# Design review: a nanobody against a Pseudomonas N-acetyltransferase domain

The target is an N-acetyltransferase domain-containing protein from Pseudomonas.

Target sequence: MLALHTEQLYFRTMVESDWPLFLRLHSEPQTMQFVFGEIAEEQIRKGFDHRLPAWTPQSEHWLCLVVVDKASEQELGVSGFRILSPGHAEVGTLLLPEFQGKGFGTESRRAIIDYAAAIGLESLESTVTDGNIASCKVLEKCGFVFERRVPHAYQIGDQWFDDLIYQLRLT

The site spans helices, strands and loops, with hydrophobic patches lying among charged side chains. The binder is a 116-residue nanobody, and both chains are numbered sequentially, without an antibody numbering scheme.

Starting design: QVQLQESGGGLVQAGGSLRLSCVASGRTLDDRRLVWFRQAPGKERKFVAAIYRDGTRYAESVKGRFTISRDNAKNTVHLQMNSLKPEDTAVYYCHSEYSGALVDYWGKGTQVTVSS

Backbone model:
Amino acid sequence: MLALHTEQLYFRTMVESDWPLFLRLHSEPQTMQFVFGEIAEEQIRKGFDHRLPAWTPQSEHWLCLVVVDKASEQELGVSGFRILSPGHAEVGTLLLPEFQGKGFGTESRRAIIDYAAAIGLESLESTVTDGNIASCKVLEKCGFVFERRVPHAYQIGDQWFDDLIYQLRLT
Amino acid sequence: QVQLQESGGGLVQAGGSLRLSCVASGRTLDDRRLVWFRQAPGKERKFVAAIYRDGTRYAESVKGRFTISRDNAKNTVHLQMNSLKPEDTAVYYCHSEYSGALVDYWGKGTQVTVSS
């Protein structure tokens, strides 16, 4: 059983009953503005199902944790990582709009970093769309350093967007 | 806007070979993690192979028989499948993820059928 806590937060594995939360996170325009516009519910469901199997360090899917506020028991969003290569993972966090800009993103990221280090990962990366200043600030507060730009990483409508890759060494 | 299109599936006899391709549109595959999964009838979707930068990973059941590779200039990932066995019969899916937003993209799949 995962026992991950911070001062204000605890984390639990995602289960079937979390579908409404996961759907909302991927349907909110404010949350998705730097991703791909609307995502078909069918694709969101496939992603949800892909994250439900029990996670181990040998898993090829995300460790996807529900972020919960201790005081209110409100579910704030999801956070976690996936293994990209031996010893190296990609981190990600989505918070509901009403919980953004309140320090929860930084607090949850620090907890995920600590867990990644505890299980022996050597480095982490995160991808942020160029222009997503808030996400860049969270990464910088957590010690991530800009590494590279990926030009024309993806397209929304007729416009191409760049990705920014940030890195954090754990060892 | 992001689409993954698999091709190259078909019917082949045991011991034969097939080469699957996955072409992306609406995103570049440069320096990104790409994964092949497969799903046999009535079974869960299972990992086959992944490529990230120059590193590759394989499911134990396909090591030595399958090779994943990438052609960034053509925005394409390939899966070379040799020494095919009836248990390799499945729909093969190309999969890509985006960090930060926990967003998945799955292709529609390509059928591979290996007859004994």

All structures and outcomes here come from computational prediction, not from an assay. Each trial mutates the current lead, the best design so far, and is compared with it. Residues belong to the binder unless marked as the target's.

## Trial 1: A101I and L102F

In CDR3, A101 rests against target V35 and L102 against target W62 and V78. Per the model, binding after A101I and L102F moves neither up nor down, so the starting design remains the lead.

F102 reaches further, adding target F22, C64, S79 and G92. However, I101 lacks the backbone hydrogen bond to target H26, and S99 loses its bonds to target T127. Gains and losses may cancel.

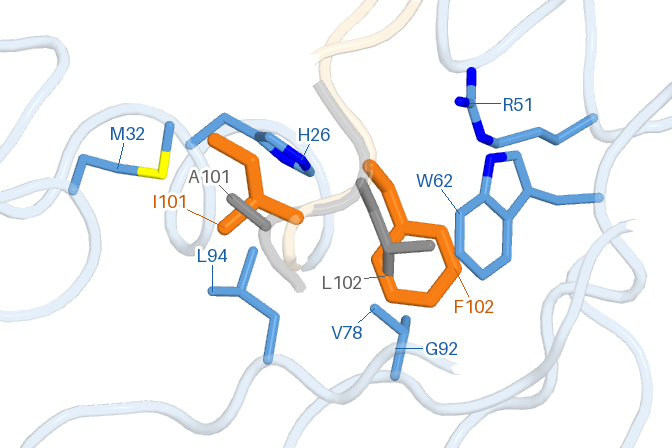
L102F and A101I near target H26, W62 and V78, with old side chains gray, new ones orange and target residues blue. Dashes in these pictures mark polar contacts in a single prediction; the text counts only contacts that most of the models share.

## Trial 2: G26T and A101T

G26 in CDR1 pairs backbone to backbone with target Q155, while A101 touches target V35 and bonds to target H26. The predicted outcome for engagement of the target is no change, and neither mutation is kept.

Both backbone bonds survive, and T101 adds target L94. Main-chain bonding probably leaves some freedom in the choice of side chain.

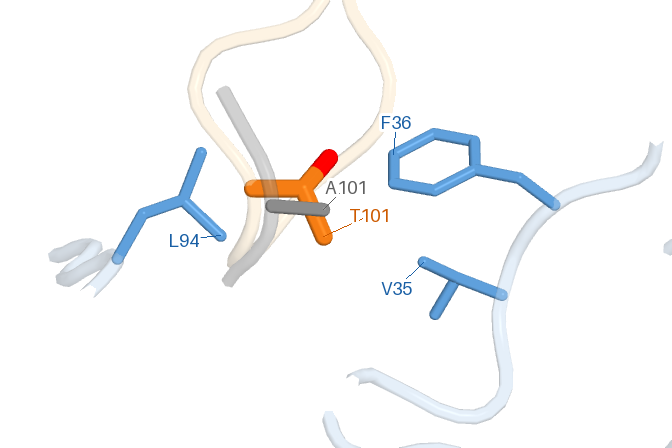
A101T with target V35, F36 and L94.

## Trial 3: Y98H, G100E and L102M

In CDR3, Y98 lies against target F36, G100 only grazes the strand around target G92, and L102 meets target W62 and V78. The computed verdict is an equivalent binder, so the lead stands.

H98 hydrogen-bonds to target T129, E100 does so to target S135, and M102 extends to target C64, S79 and G92. S99 loses a bond to target T127. The contacts do not clearly explain why these additions bring no net gain.

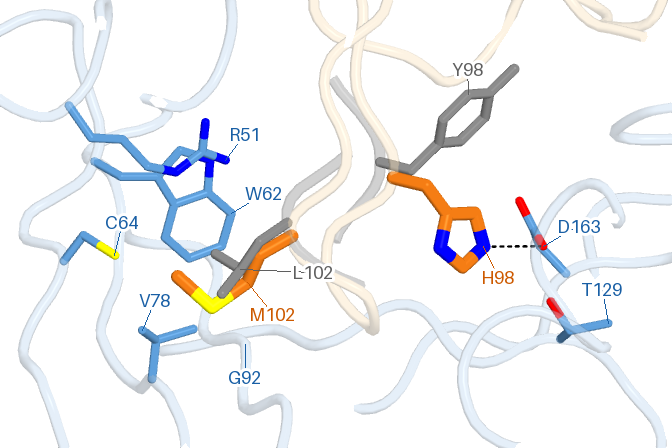
L102M and Y98H with target W62, C64, V78 and T129.

## Trial 4: S99G and L102M

S99 hydrogen-bonds to target E90 and T127, and L102 sits against target W62 and V78. Once S99G and L102M are introduced, the design is predicted to bind more tightly, and it becomes the current lead.

G99 gives up the serine's bonds, while M102 again reaches target C64, S79 and G92. Flexible methionine may fill this pocket well, with glycine letting the loop settle around it. L102M also appeared in the level result of trial 3, so it cannot take the credit alone.

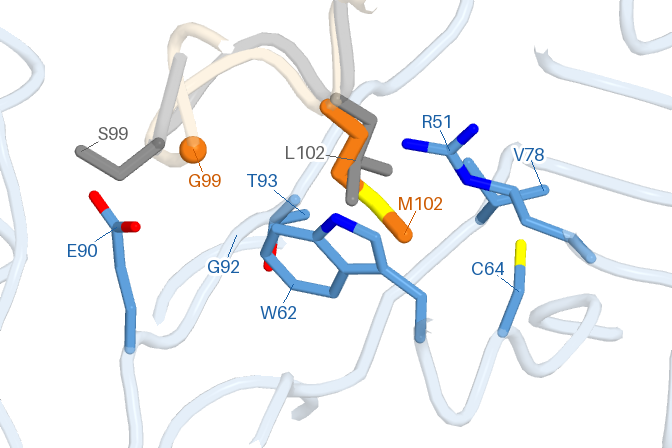
L102M and S99G with target W62, C64, V78, E90 and G92.

## Trial 5: R27L and T28I

In CDR1, R27 leans on target Y154 and T28 pairs with the backbone of target A153. Given R27L and T28I, the binder will likely bind no differently, and both are set aside.

L27 makes only glancing contact, while I28 keeps the backbone bond and nestles against target A153. The preserved main-chain pairing may matter more than either side chain.

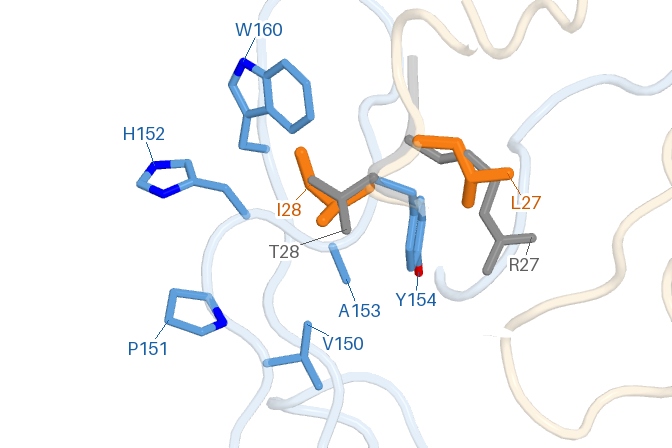
T28I and R27L with target A153, Y154 and W160.

## Trial 6: R33T, M102Q and D104H

R33 in CDR1 forms a salt bridge with target E60. In CDR3, M102 fills the pocket by target W62 and V78, and D104 pairs with target R51. Predicted affinity for this variant falls far below that of the current lead, and it is dropped.

Both salt bridges disappear, although H104 touches target F22, G47 and R51. Q102 retains only its backbone bond to target H26, plausibly because a polar amide suits the hydrophobic pocket poorly. The share owed to each mutation is unknown.

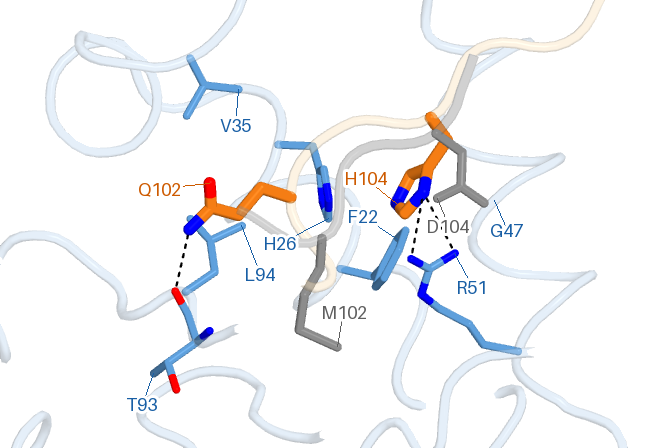
M102Q and D104H with target F22, H26, G47 and R51.

## Trial 7: T28F and G99L

T28 bonds to the backbone of target A153, and G99 lies lightly beside target E90 and G92. Per the model, binding after T28F and G99L moves sharply downward, leaving the lead in place.

L99 meets target V35 instead. F28 loses the backbone bond, and G26 and R27 let go of target Q155 and Y154. Bulk at either mutated position may push the loops out of register.

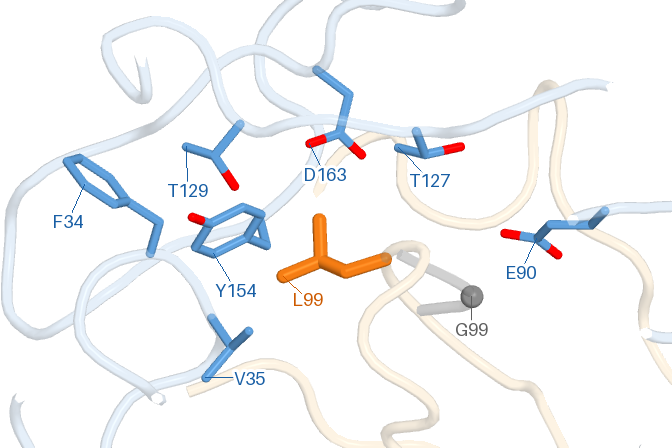
G99L with target V35, E90 and T127.

## Trial 8: R57P and Y105N

R57 in CDR2 forms a salt bridge with target E60, and Y105 in CDR3 touches target F36. The computed outcome is no change in engagement, so neither is carried forward.

P57 has no lasting contact and N105 only brushes target Q43, while D30 gains a salt bridge to target R148. The old contacts appear dispensable, or else are offset by the new one.

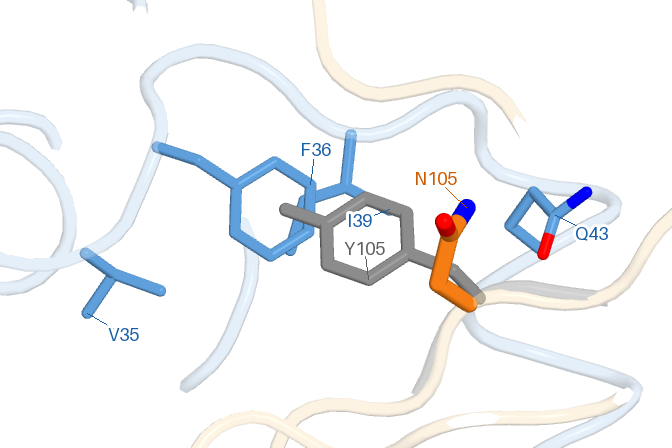
Y105N with target F36, I39 and Q43.

## Trial 9: Y52H, R53N and V103G

In CDR2, Y52 covers target L84 and hydrogen-bonds to target E125, with which R53 forms a salt bridge. V103 in CDR3 touches target V35, F36 and I39. The predicted verdict is an impaired binder, and the lead is retained.

H52 still meets target L84, but both links to target E125 vanish and G103 leaves its hydrophobic patch. Lost charge pairing and lost burial could each contribute.

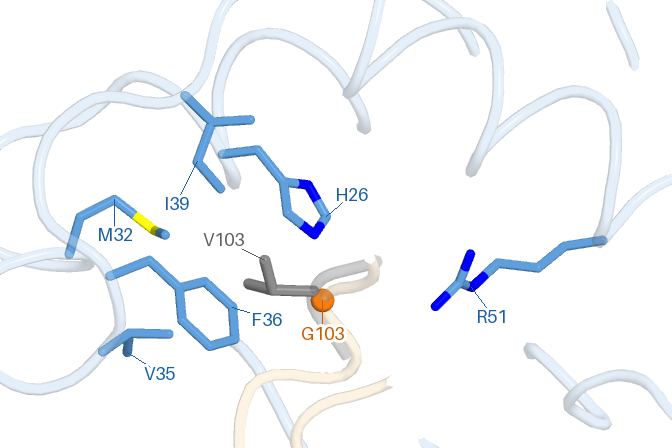
V103G with target V35, F36 and I39.

## Trial 10: R32W and R33W

In CDR1, R32 skims target T127 and I165, while R33 pairs with target E60 and lies against target R82 and L84. With both tryptophans introduced, the design becomes a weaker binder in the model and is discarded.

W32 finds little to hold, and W33 keeps the packing without the salt bridge. G100 also loses a backbone bond to target T93. Aromatic bulk seems a poor substitute for positive charge here.

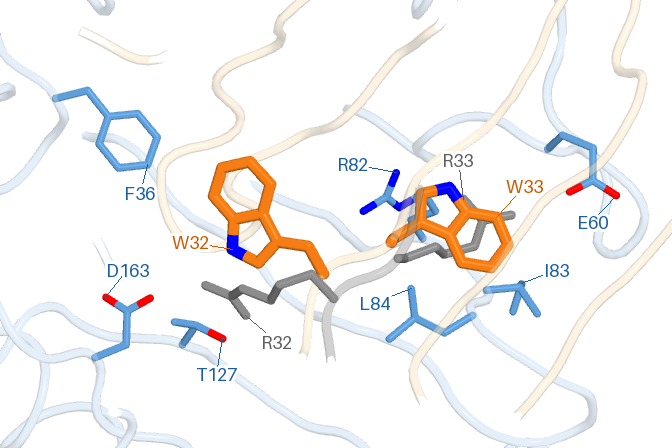
R33W and R32W with target F36, E60, R82 and L84.

## Trial 11: R32L, Y52P and G99A

R32 and G99 touch the target only lightly, whereas Y52 engages target L84 and E125. Given these mutations, the binder is expected to bind worse, so the lead is unchanged.

L32 makes no persistent contact, P52 largely withdraws from target L84, and A99 meets target T127. The G100 bond to target T93 is lost again. Removing the aromatic ring or crowding position 99 could explain the decline.

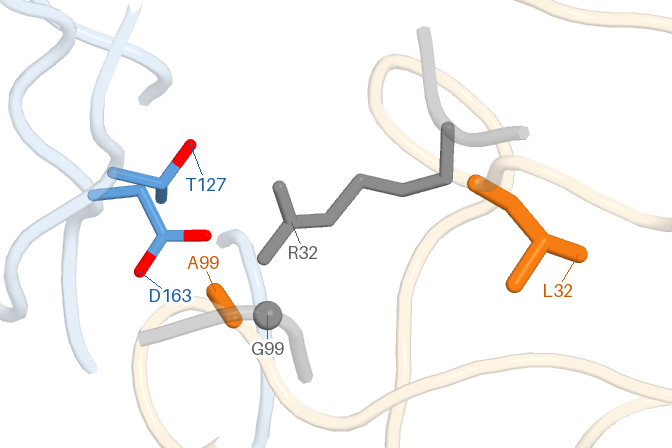
G99A and R32L with target T127 and D163, the old binder laid onto the new pose.

## Trial 12: Y52F, G55Y and A101V

Y52 contacts target L84 and E125, G55 in CDR2 has no regular partner, and A101 touches target V35. This variant's predicted affinity rises, making it the current lead.

F52 gives up the hydrogen bond to target E125 but lies against both target L84 and H88. Y55 covers target S85 and P86, and V101 adds target L94 and a backbone bond to target H26. Broader nonpolar contact is the likely reason. Isoleucine and threonine at 101 came with no gain, which hints at a role for CDR2 without isolating it.

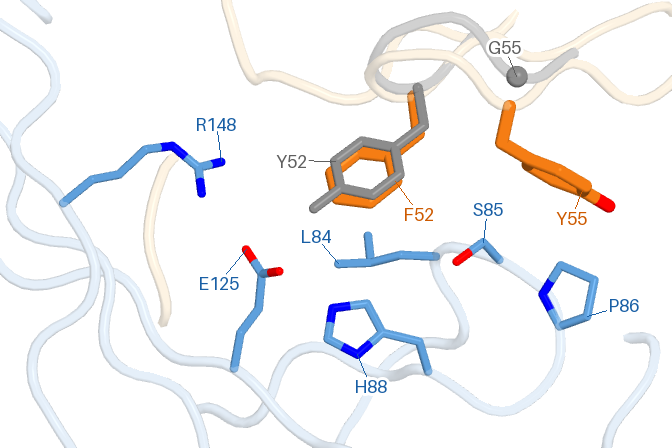
Y52F and G55Y with target L84, S85, P86 and H88.

## Trial 13: D31I, F52S and R53Y

D31 in CDR1 forms a salt bridge with target R148, F52 covers target L84 and H88, and R53 pairs with target E125. Per the model, binding moves downward, and none of these mutations is kept.

I31 touches target V150 and I165, S52 bonds to the backbone of target L84, and Y53 hydrogen-bonds to target E125 and R148. These contacts apparently cannot replace the ring and the salt bridges, including those also lost from R32 to target E90 and from E97 to target R51.

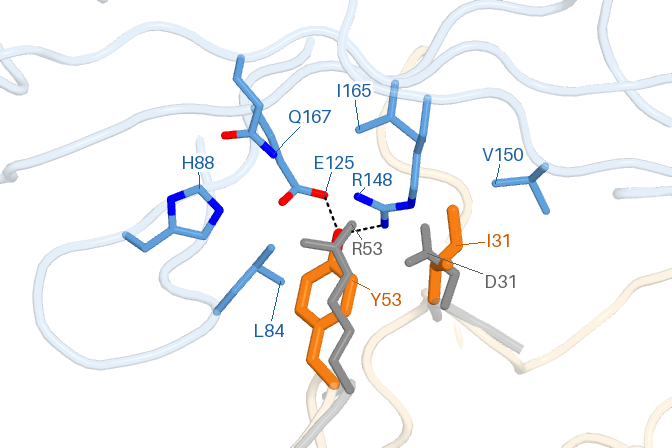
R53Y and D31I with target E125, R148, V150 and I165.

## Trial 14: R53W and E97L

R53 pairs with target E125. E97 in CDR3 bridges to target R51 and R82 and hydrogen-bonds to target W62. The predicted outcome for engagement is a loss, so the lead holds.

W53 lies against target R148 and L97 against target W62, but their polar bonds are gone, as are the salt bridges of D31 and R32. Hydrophobic side chains probably leave these target charges poorly compensated.

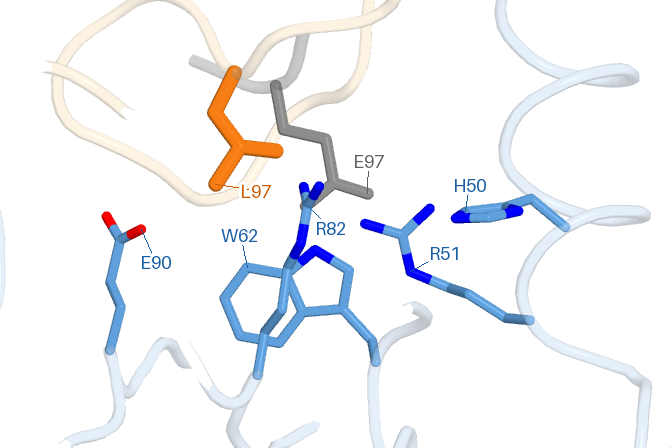
E97L with target R51, W62 and R82.

## Trial 15: R33K and Y98D

R33 pairs with target E60 but sits near the positive charge of target R82, and Y98 rests against target F36. The computed verdict is an improved binder, and both mutations are carried forward.

K33 keeps the salt bridge, fits against target R82 and L84, and hydrogen-bonds to the backbone of target I83 and L84. D98 has no lasting contact. Lysine may preserve the useful charge with less repulsion, though its effect cannot be separated from that of Y98D.

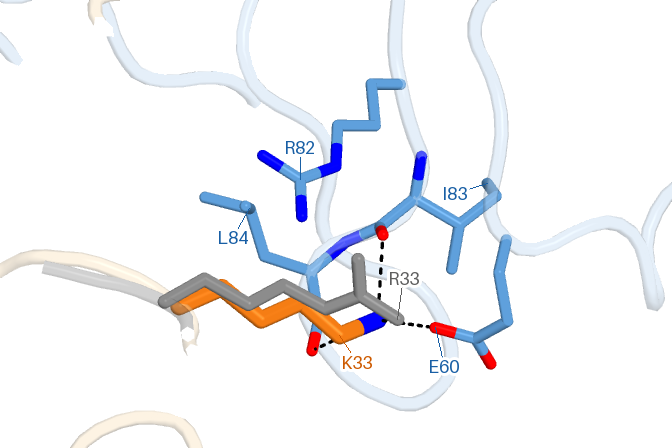
R33K with target E60, R82, I83 and L84.

## What this target wants from a binder

The best design comes from trial 15 and carries R33K, Y52F, G55Y, Y98D, S99G, A101V and L102M. It is predicted to bind far better than the starting design, with a confidently modelled interface.

Final design: QVQLQESGGGLVQAGGSLRLSCVASGRTLDDRKLVWFRQAPGKERKFVAAIFRDYTRYAESVKGRFTISRDNAKNTVHLQMNSLKPEDTAVYYCHSEDGGVMVDYWGKGTQVTVSS

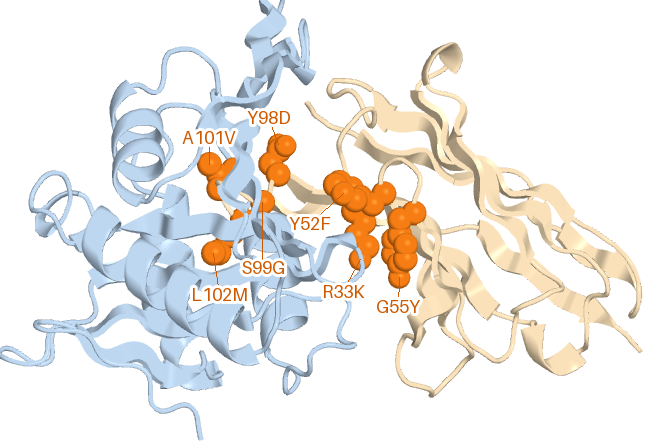
The final complex, with the target pale blue, the binder pale orange and side chains that differ from the start as orange spheres.

The predictions favor a hydrophobic CDR3 tip, with glycine at 99, valine at 101 against target V35 and L94, methionine at 102 by target W62 and V78, and valine at 103 on target I39. In CDR2 they favor aromatic rings at 52 and 55, over target L84 to H88. CDR1 positions 26 and 28 pair with the backbone of target Q155 and A153 and tolerate modest side-chain changes.

Around these contacts, the predictions favor complementary charges: D31 with target R148, R32 with target E90, K33 with target E60, R53 with target E125, E97 with target R51 and R82, and D104 with target R51. Positions 27, 57, 98 and 105 look more forgiving.

Because mutations were always combined, the cautions are inferences. The predictions argue against neutralizing those charge pairs, enlarging G99, placing an aromatic ring at 28, making 102 polar, or shrinking 52 or 103.